Scientist: The target is the excreted virulence factor EspC, with this sequence: MAEIFQQFGGMMDAAQGYRNLGQERMTAAQDQASAANALASGAWCSEDYTDYFANVQLQTNETHAHGTDAVQRGTVMDQVVADGQSTLATCRGIAGSLRV

The starting minibinder has this sequence: SERERDAEVMEKVVEQVKRFQRVVAKGLANIFRAAKSGSLRLEEEAAADLKEKAGEELDELERLVNQIKNEGIREELLARIKRHRERLSLL

The two are predicted to dock like this:
């Protein structure tokens, strides 16, 4: 469907979709960390296992950071949409008052 | 009269705000679409593109608002433009 004539609802849908993606990324990081912790609860002391945990930690931190960034950007998107709606309403009100 | 001129300018201001909002709506959709692709590079490129294009529309809006003679109206709308620039910088 053509989005050329998007309404304010369309902008809010994109922002909410972006926040949802951010939450999914953070949940994935939490699940990854939980899985690594479950493995670590065993008595595993090999050098190879230590390298595995270090790599998982780096990947988990990176995935979580991407999720956090997306949620923050989605919040800014909401603010941009709200500001735009408010400015349009104000400008229409001013234009109307000047015509009378 | 000054009121009639300001009314004419405000009609153009309203249309420019609508244009700005359409640019923003397209840009937000593009950012989300890029994010769904899984490419952080494309996502950041889409955000930068929106900031540039929305900034251009705000520049034109400011040019129109500066033509308004009523100081109270002009100052309020300039303050709103500044806030729009600040929020866009955070994307």
């Amino acid at each position: 469907m053509a989005e050329i004539f998007q309404q304010f609802g369309g902008m809010m849908d994109a922002a909410q979709g972006y926040r949802n993606l951010g939450q999914e990324r953070m949940t994935a990081a939490q699940d990854q960390a939980s899985a690594a912790n479950a493995l670590a609860s065993g008595a595993w002391c090999s050098e190879d296992y230590t390298d595995y945990f270090a790599n998982v930690q780096l990947q988990t931190n990176e995935t979580h950071a991407h999720g956090t960034d997306a949620v923050q950007r989605g919040t800014v998107m909401d603010q941009v949409v709200a500001d735009g709606q408010s400015t349009l309403a104000t400008c229409r009100g001013i234009a109307g008052s000047l015509r009378v | 009269s000054e009121r009639e001129r300001d009314a004419e300018v405000m009609e153009k201001v309203v249309e420019q705000v609508k244009r700005f909002q359409r640019v923003v709506a397209k840009g937000l959709a593009n950012i989300f679409r890029a994010a769904k692709s899984g490419s952080l590079r494309l996502e950041e490129e889409a955000a930068a593109d929106l900031k540039e294009k929305a900034g251009e529309e705000l520049d034109e809006l400011e040019r129109l608002v500066n033509q308004i003679k009523n100081e109270g109206i002009r100052e309020e709308l300039l303050a709103r433009i500044k806030r729009h620039r600040e929020r866009l910088s955070l994307l």

What is the site like?

Colleague: It is a long, almost entirely helical surface. The binder's first helix follows a nonpolar strip that includes the target's Leu98, Cys91, Leu88, Met11 and Tyr18. Its second helix meets the target's Arg25, His66 and Arg73, and its third runs past the target's Val76, Asp83 and Thr87. All structures and changes in binding discussed here are predictions, not measurements.

Scientist: What does A47K/R87N do, in the second and third helices?

Colleague: The predicted effect is neutral, so the starting design remains the incumbent. Ala47 only grazes the target's Arg73. Lys47 pairs with the target's Asp69 but puts a like charge beside Arg73, which loses its salt bridge to the binder's Glu44. Asn87 replaces arginine's contacts to the target's Gln79 and Asp83 with a hydrogen bond to Asp83. Gains and losses may cancel.

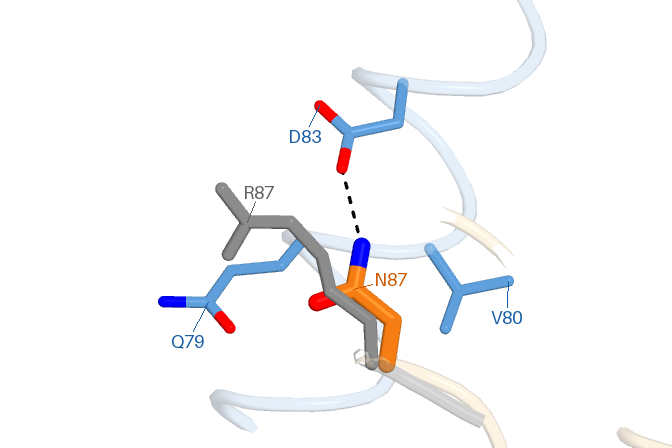
R87N is shown with the old side chain gray, the new one orange, and the target's Gln79, Val80 and Asp83 blue. Throughout, dashed lines are the polar contacts of just the one model drawn; the text goes by what most predictions agree on, which may be fewer bonds.

Scientist: And Q21I, in the first helix?

Colleague: Predicted affinity increases, and this variant becomes the incumbent. Gln21 lies against the target's Phe8 and Leu88 and hydrogen-bonds to the backbone of Gly84. Isoleucine gives up Gly84 but adds the target's Ile4, suggesting that these greasy surroundings suit a hydrocarbon better than an amide. Nearby, the binder's Lys18, Arg22 and Val24 gain contacts with the target's Ile4, Glu3 and Met11, respectively.

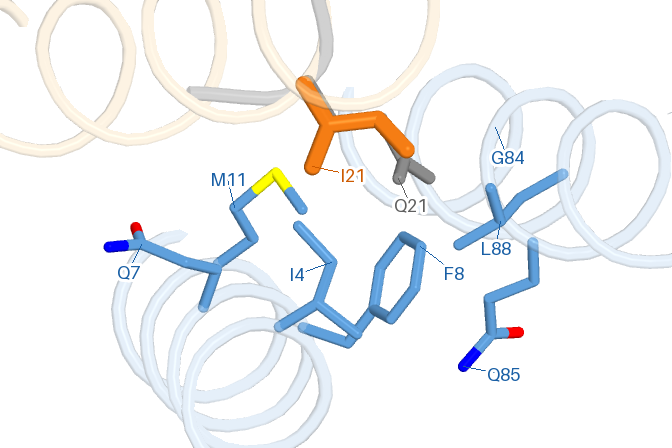
Q21I is shown among the target's Ile4, Phe8, Gly84 and Leu88.

Scientist: How does E11D/E43Y fare, across the first two helices?

Colleague: Its predicted effect is negative, and it is set aside. Asp11 keeps the salt bridge to the target's Arg99. Glu43 hydrogen-bonds to the target's Tyr18 and pairs with its Arg25 and Arg73, whereas tyrosine merely rests against Tyr18 and Arg73. The binder's Ile31 and Leu40 also lose contacts. Removing an acid from between two arginines is the likely cost, though the mutations are not separated here.

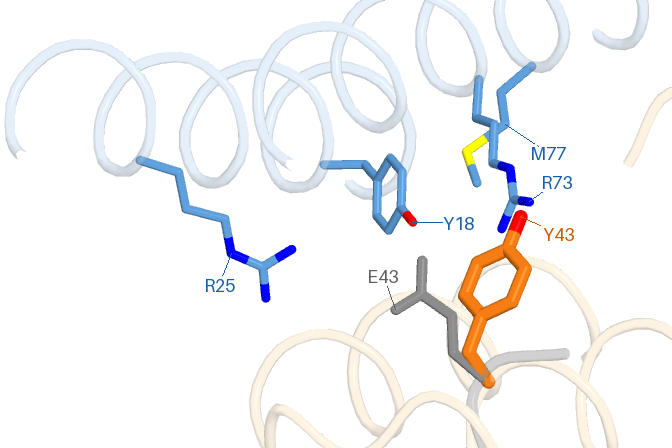
E43Y appears beside the target's Tyr18, Arg25 and Arg73.

Scientist: What about V14I, in the first helix?

Colleague: Predicted affinity holds steady, so valine stays. Either side chain touches the target's Cys91 and Arg92, and the extra carbon finds no new partner.

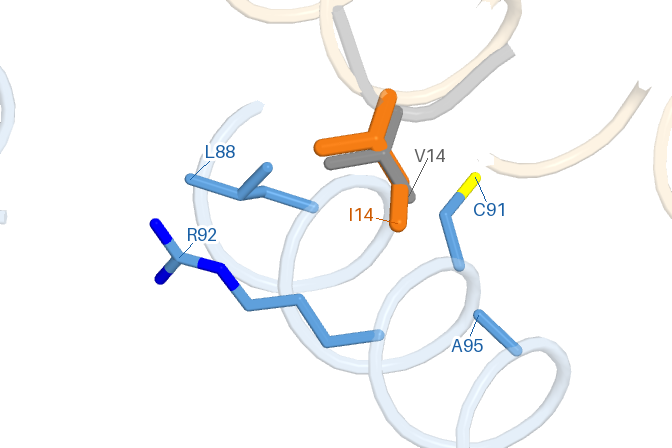
V14I is drawn with the target's Cys91 and Arg92.

Scientist: And R87S, in the third helix?

Colleague: The predicted effect is neutral, and arginine is retained. Serine loses the target's Gln79 and trades the salt bridge with Asp83 for a hydrogen bond. That charge pair apparently contributes little overall.

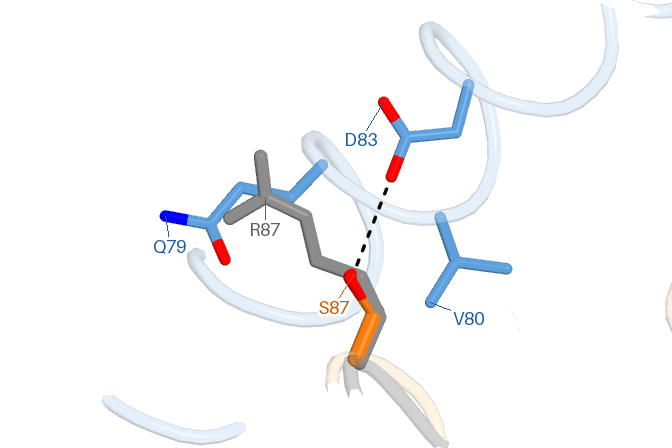
R87S is shown near the target's Gln79 and Asp83.

Scientist: What happens with E11K/L40M, in the first and second helices?

Colleague: Predicted affinity hardly moves, and neither mutation is kept. Lys11 loses the salt bridge to the target's Arg99 and finds no lasting partner, while methionine meets the target's His66 just as leucine does. This salt bridge also looks dispensable.

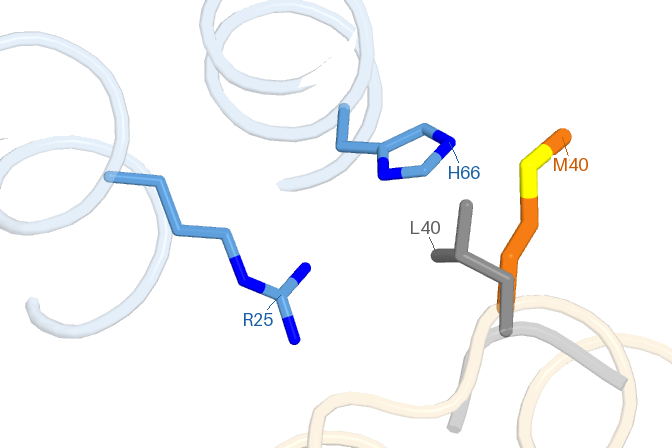
L40M appears with the target's Arg25 and His66.

Scientist: What does A47I do in the second helix?

Colleague: The predicted effect is positive, so Ile47 joins Ile21 in the incumbent. Where alanine scarcely reaches the target's Arg73, isoleucine settles against it, although the binder's Glu44 loses its salt bridge there. Arginine has a hydrocarbon stem, and covering it without adding positive charge may explain the contrast with the Lys47 variant.

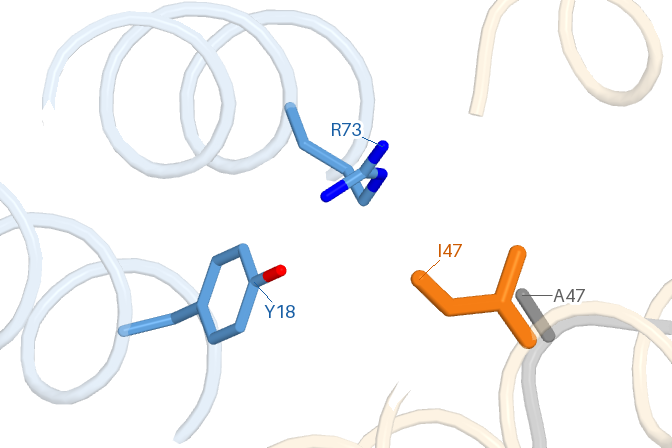
A47I is shown beside the target's Tyr18 and Arg73.

Scientist: How about E11D/L40M together?

Colleague: Predicted affinity is essentially unchanged, and the incumbent stands. Asp11 still pairs with the target's Arg99, and Met40 still touches its His66. Since Asp11 is tolerated here, E43Y looks more likely to account for the earlier decrease.

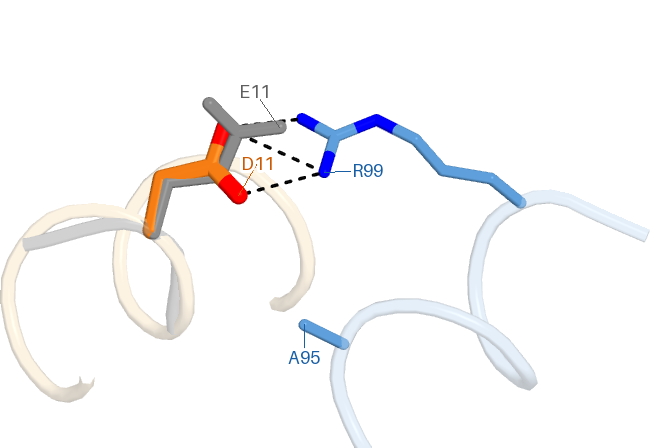
E11D is drawn with the target's Ala95 and Arg99.

Scientist: And R3I/I73Y, in the first and third helices?

Colleague: Predicted affinity decreases sharply, and the pair is dropped. In the incumbent, Arg3 hydrogen-bonds to the backbone of the target's Leu98 and Val100, while Ile73 lies against its Ile94 and Leu98. The new residues sit at the opposite end of the site, Ile3 by the target's His66 and Tyr73 by its Tyr18 and Met77. That implies a different binding pose. Perhaps tyrosine is too bulky for the original spot, but neither mutation can be blamed alone.

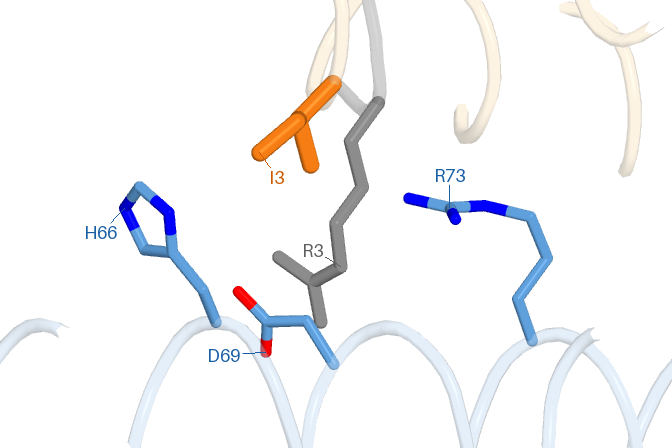
R3I is shown near the target's His66, Asp69 and Arg73, with the old binder overlaid on the variant's pose.

Scientist: What comes of H84L, in the third helix?

Colleague: The predicted effect is neutral, so histidine stays. Leucine keeps contact with the target's Asp83 but cannot hydrogen-bond to its Thr87, which also loses its bond to the binder's Arg80. New contacts elsewhere, including those to the target's Val80, may compensate.

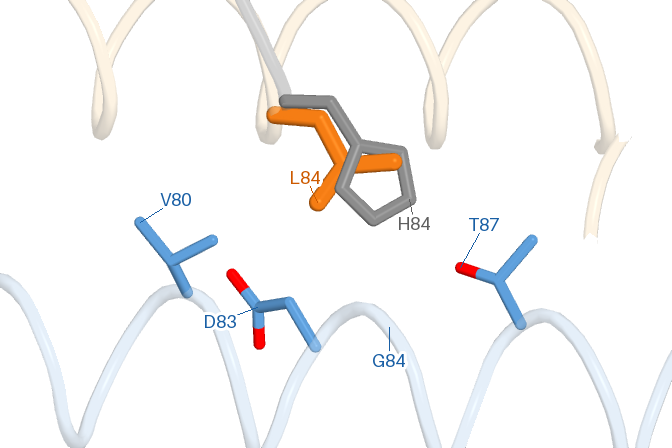
H84L appears beside the target's Val80, Asp83 and Thr87.

Scientist: And V13L, in the first helix?

Colleague: Predicted affinity stays level, and valine remains. Leucine loses valine's contact with the target's Cys91, and the binder's Met10, Leu77 and Arg80 shed contacts too. The contacts do not explain why this costs so little.

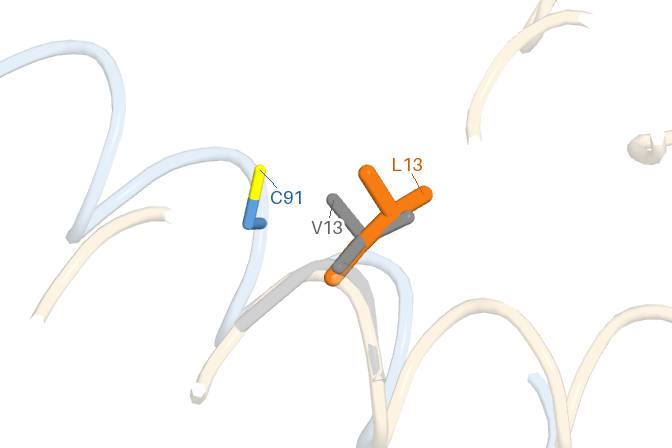
V13L is shown with the target's Cys91.

Scientist: What about L90F, at the end of the third helix?

Colleague: There is no appreciable predicted effect, so it is not adopted. The ring rests on the target's Val76, as leucine does, and reaches nothing further.

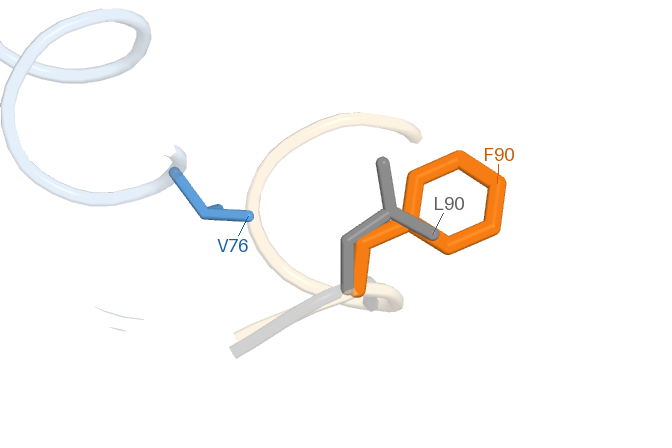
L90F is drawn beside the target's Val76.

Scientist: How does R87K compare?

Colleague: Predicted affinity is about the same, leaving the incumbent in place. Lysine keeps the salt bridge to the target's Asp83 and still touches Gln79, without the hydrogen bond. Alongside the asparagine and serine variants, this suggests a permissive position.

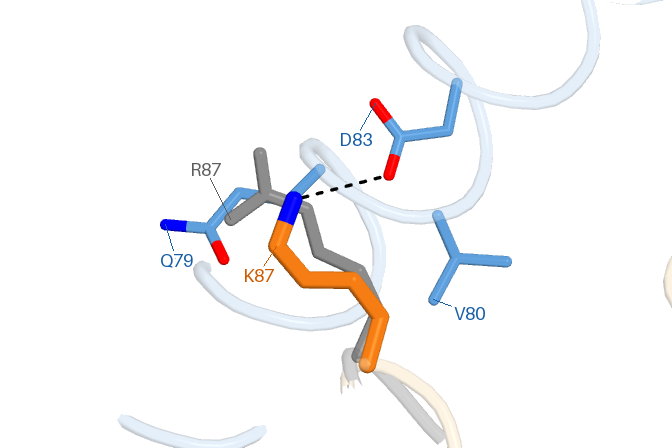
R87K appears with the target's Gln79 and Asp83.

Scientist: What does L28F/L77F do, in the first and third helices?

Colleague: Predicted affinity increases, and both mutations enter the incumbent. Phe28 keeps leucine's contacts with the target's Met11 and Met77 and adds Val80. Leu77 touches only the target's Cys91, whereas Phe77 also spreads over its Thr87, Thr90 and Ile94. The binder's Val17 takes over from Val13 against that cysteine. The broad rings plausibly bury more nonpolar surface, though their separate contributions are unknown.

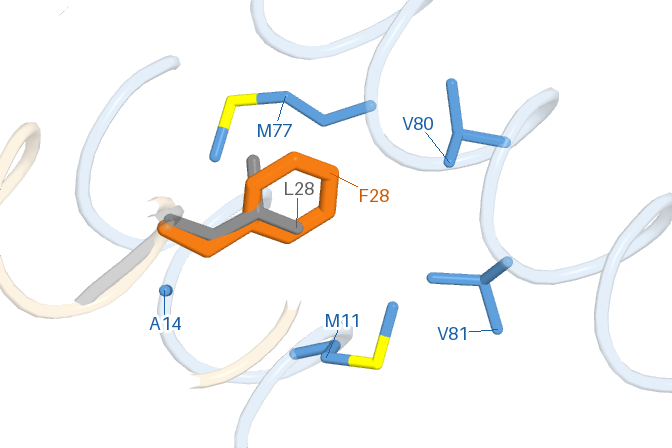
L28F is shown among the target's Met11, Met77 and Val80.

Scientist: And F28M from there?

Colleague: The predicted effect is neutral, and Phe28 is retained. Methionine reaches the same target residues, Met11, Met77 and Val80, so nonpolar reach may matter more here than aromaticity.

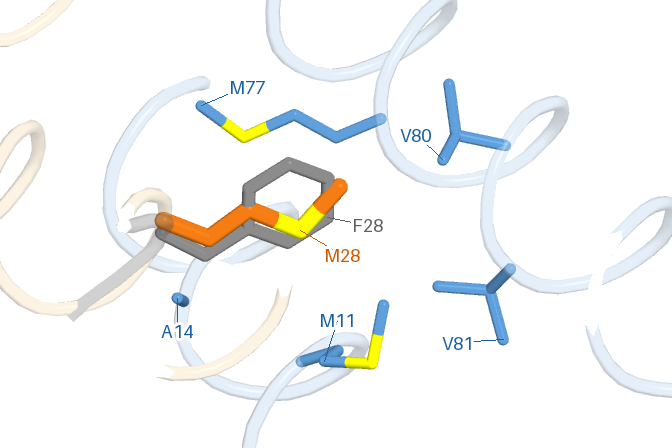
F28M is drawn with the target's Met11, Met77 and Val80.

Scientist: What about V24I, a helical turn away?

Colleague: Predicted affinity barely shifts, so valine stays. Isoleucine keeps the target's Met11 and adds its Val80, while the binder's Lys18 loses touch with the target's Ile4, possibly an even trade.

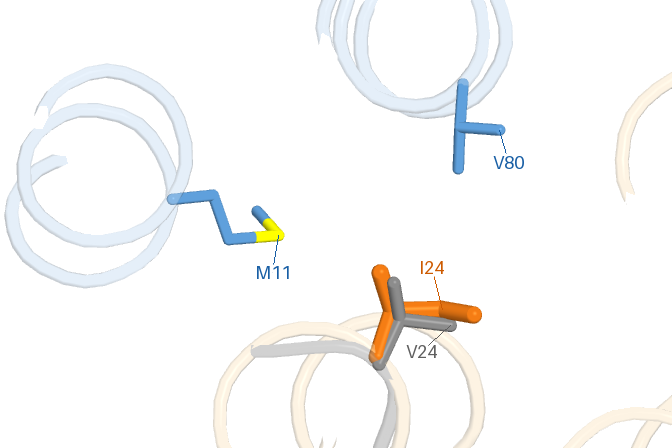
V24I appears beside the target's Met11 and Val80.

Scientist: How does A25Y/R83K fare, in the first and third helices?

Colleague: Its predicted effect is neutral, and neither is carried forward. Tyrosine adds the target's Gly10 to alanine's contacts with Gln7 and Met11. Lys83 lies against the target's Asp83, as arginine does, and also forms a salt bridge with it. Added contacts do not guarantee a predicted gain.

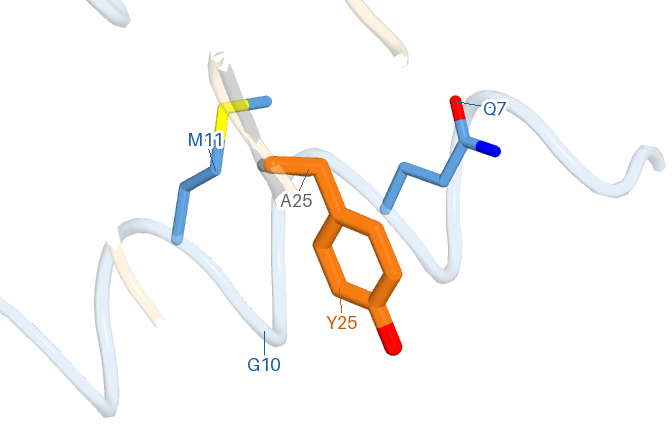
A25Y is shown with the target's Gln7, Gly10 and Met11.

Scientist: And R3S, near the start of the first helix?

Colleague: Predicted affinity is little changed, and arginine stays. Serine loses the hydrogen bonds to the backbone of the target's Ser97 and Val100 and only brushes Leu98. Losing Arg3 therefore seems insufficient to explain R3I/I73Y, which points toward Tyr73, Ile3 itself, or their combination.

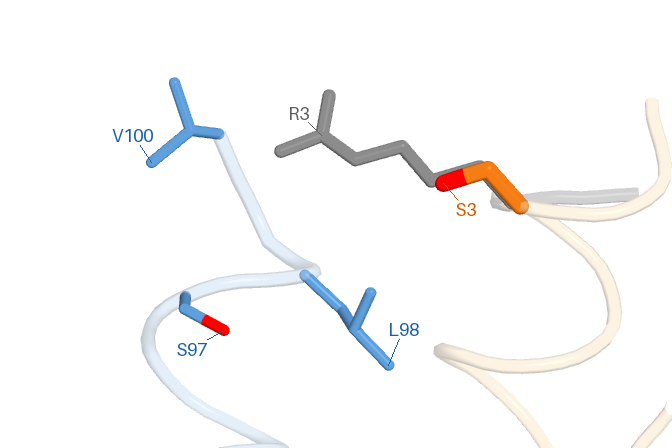
R3S is drawn near the target's Ser97, Leu98 and Val100.

Scientist: What does V17M/F77M do, in the first and third helices?

Colleague: The predicted effect is neutral, so the incumbent holds. Met17 keeps the target's Thr87 and Leu88 and exchanges Cys91 for Gly84. The binder's Met77 retains only Cys91 of the ring's partners, while its Ile73 gains the target's Leu98. These shifts may offset one another, or the ring may be inessential.

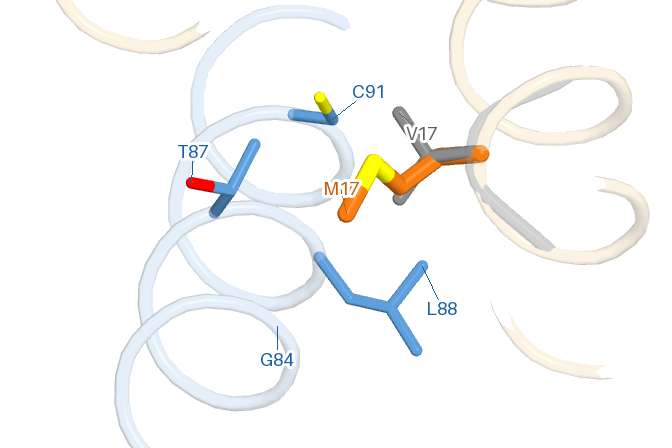
V17M appears among the target's Gly84, Thr87, Leu88 and Cys91.

Scientist: Which design is best overall?

Colleague: The one carrying Q21I/L28F/A47I/L77F. Its predicted affinity increases greatly over the start, and its interface is modelled with confidence. Its sequence is: SERERDAEVMEKVVEQVKRFIRVVAKGFANIFRAAKSGSLRLEEEAIADLKEKAGEELDELERLVNQIKNEGIREEFLARIKRHRERLSLL

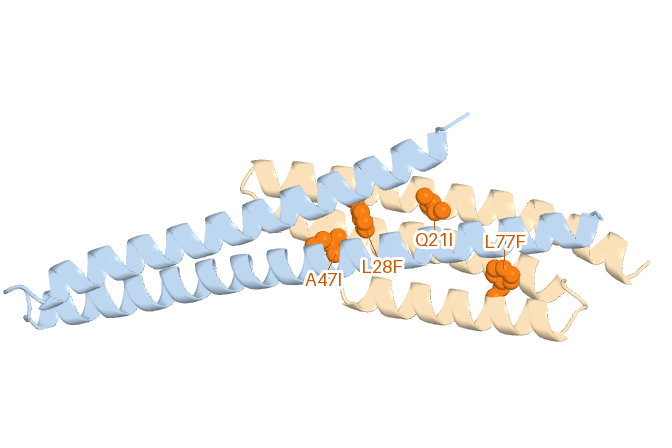
The final complex shows the target in pale blue and the binder in pale orange, with side chains that differ from the start as orange spheres.

Scientist: So what does this target want from a binder?

Colleague: The predictions favor nonpolar coverage along its helices. That means isoleucine at binder position 21 against the target's Ile4, Phe8 and Leu88, and at 47 against its Arg73. Positions 28 and 77 favor large nonpolar side chains, facing the target's Met11 and Cys91 respectively: the phenylalanines help as a pair, and variants with methionine at either position do about as well. The binder's Met10 and Phe32 extend that surface, though neither is varied.

Among polar positions, the predictions appear to favor an acid at binder position 43, beside the target's Tyr18 and Arg25, while 11, 84 and 87 tolerate change. They argue against the combinations that put tyrosine at 43, or isoleucine at 3 with tyrosine at 73. Extra bulk at 13, 14, 24 or 90 brings no predicted benefit, so size alone is not enough.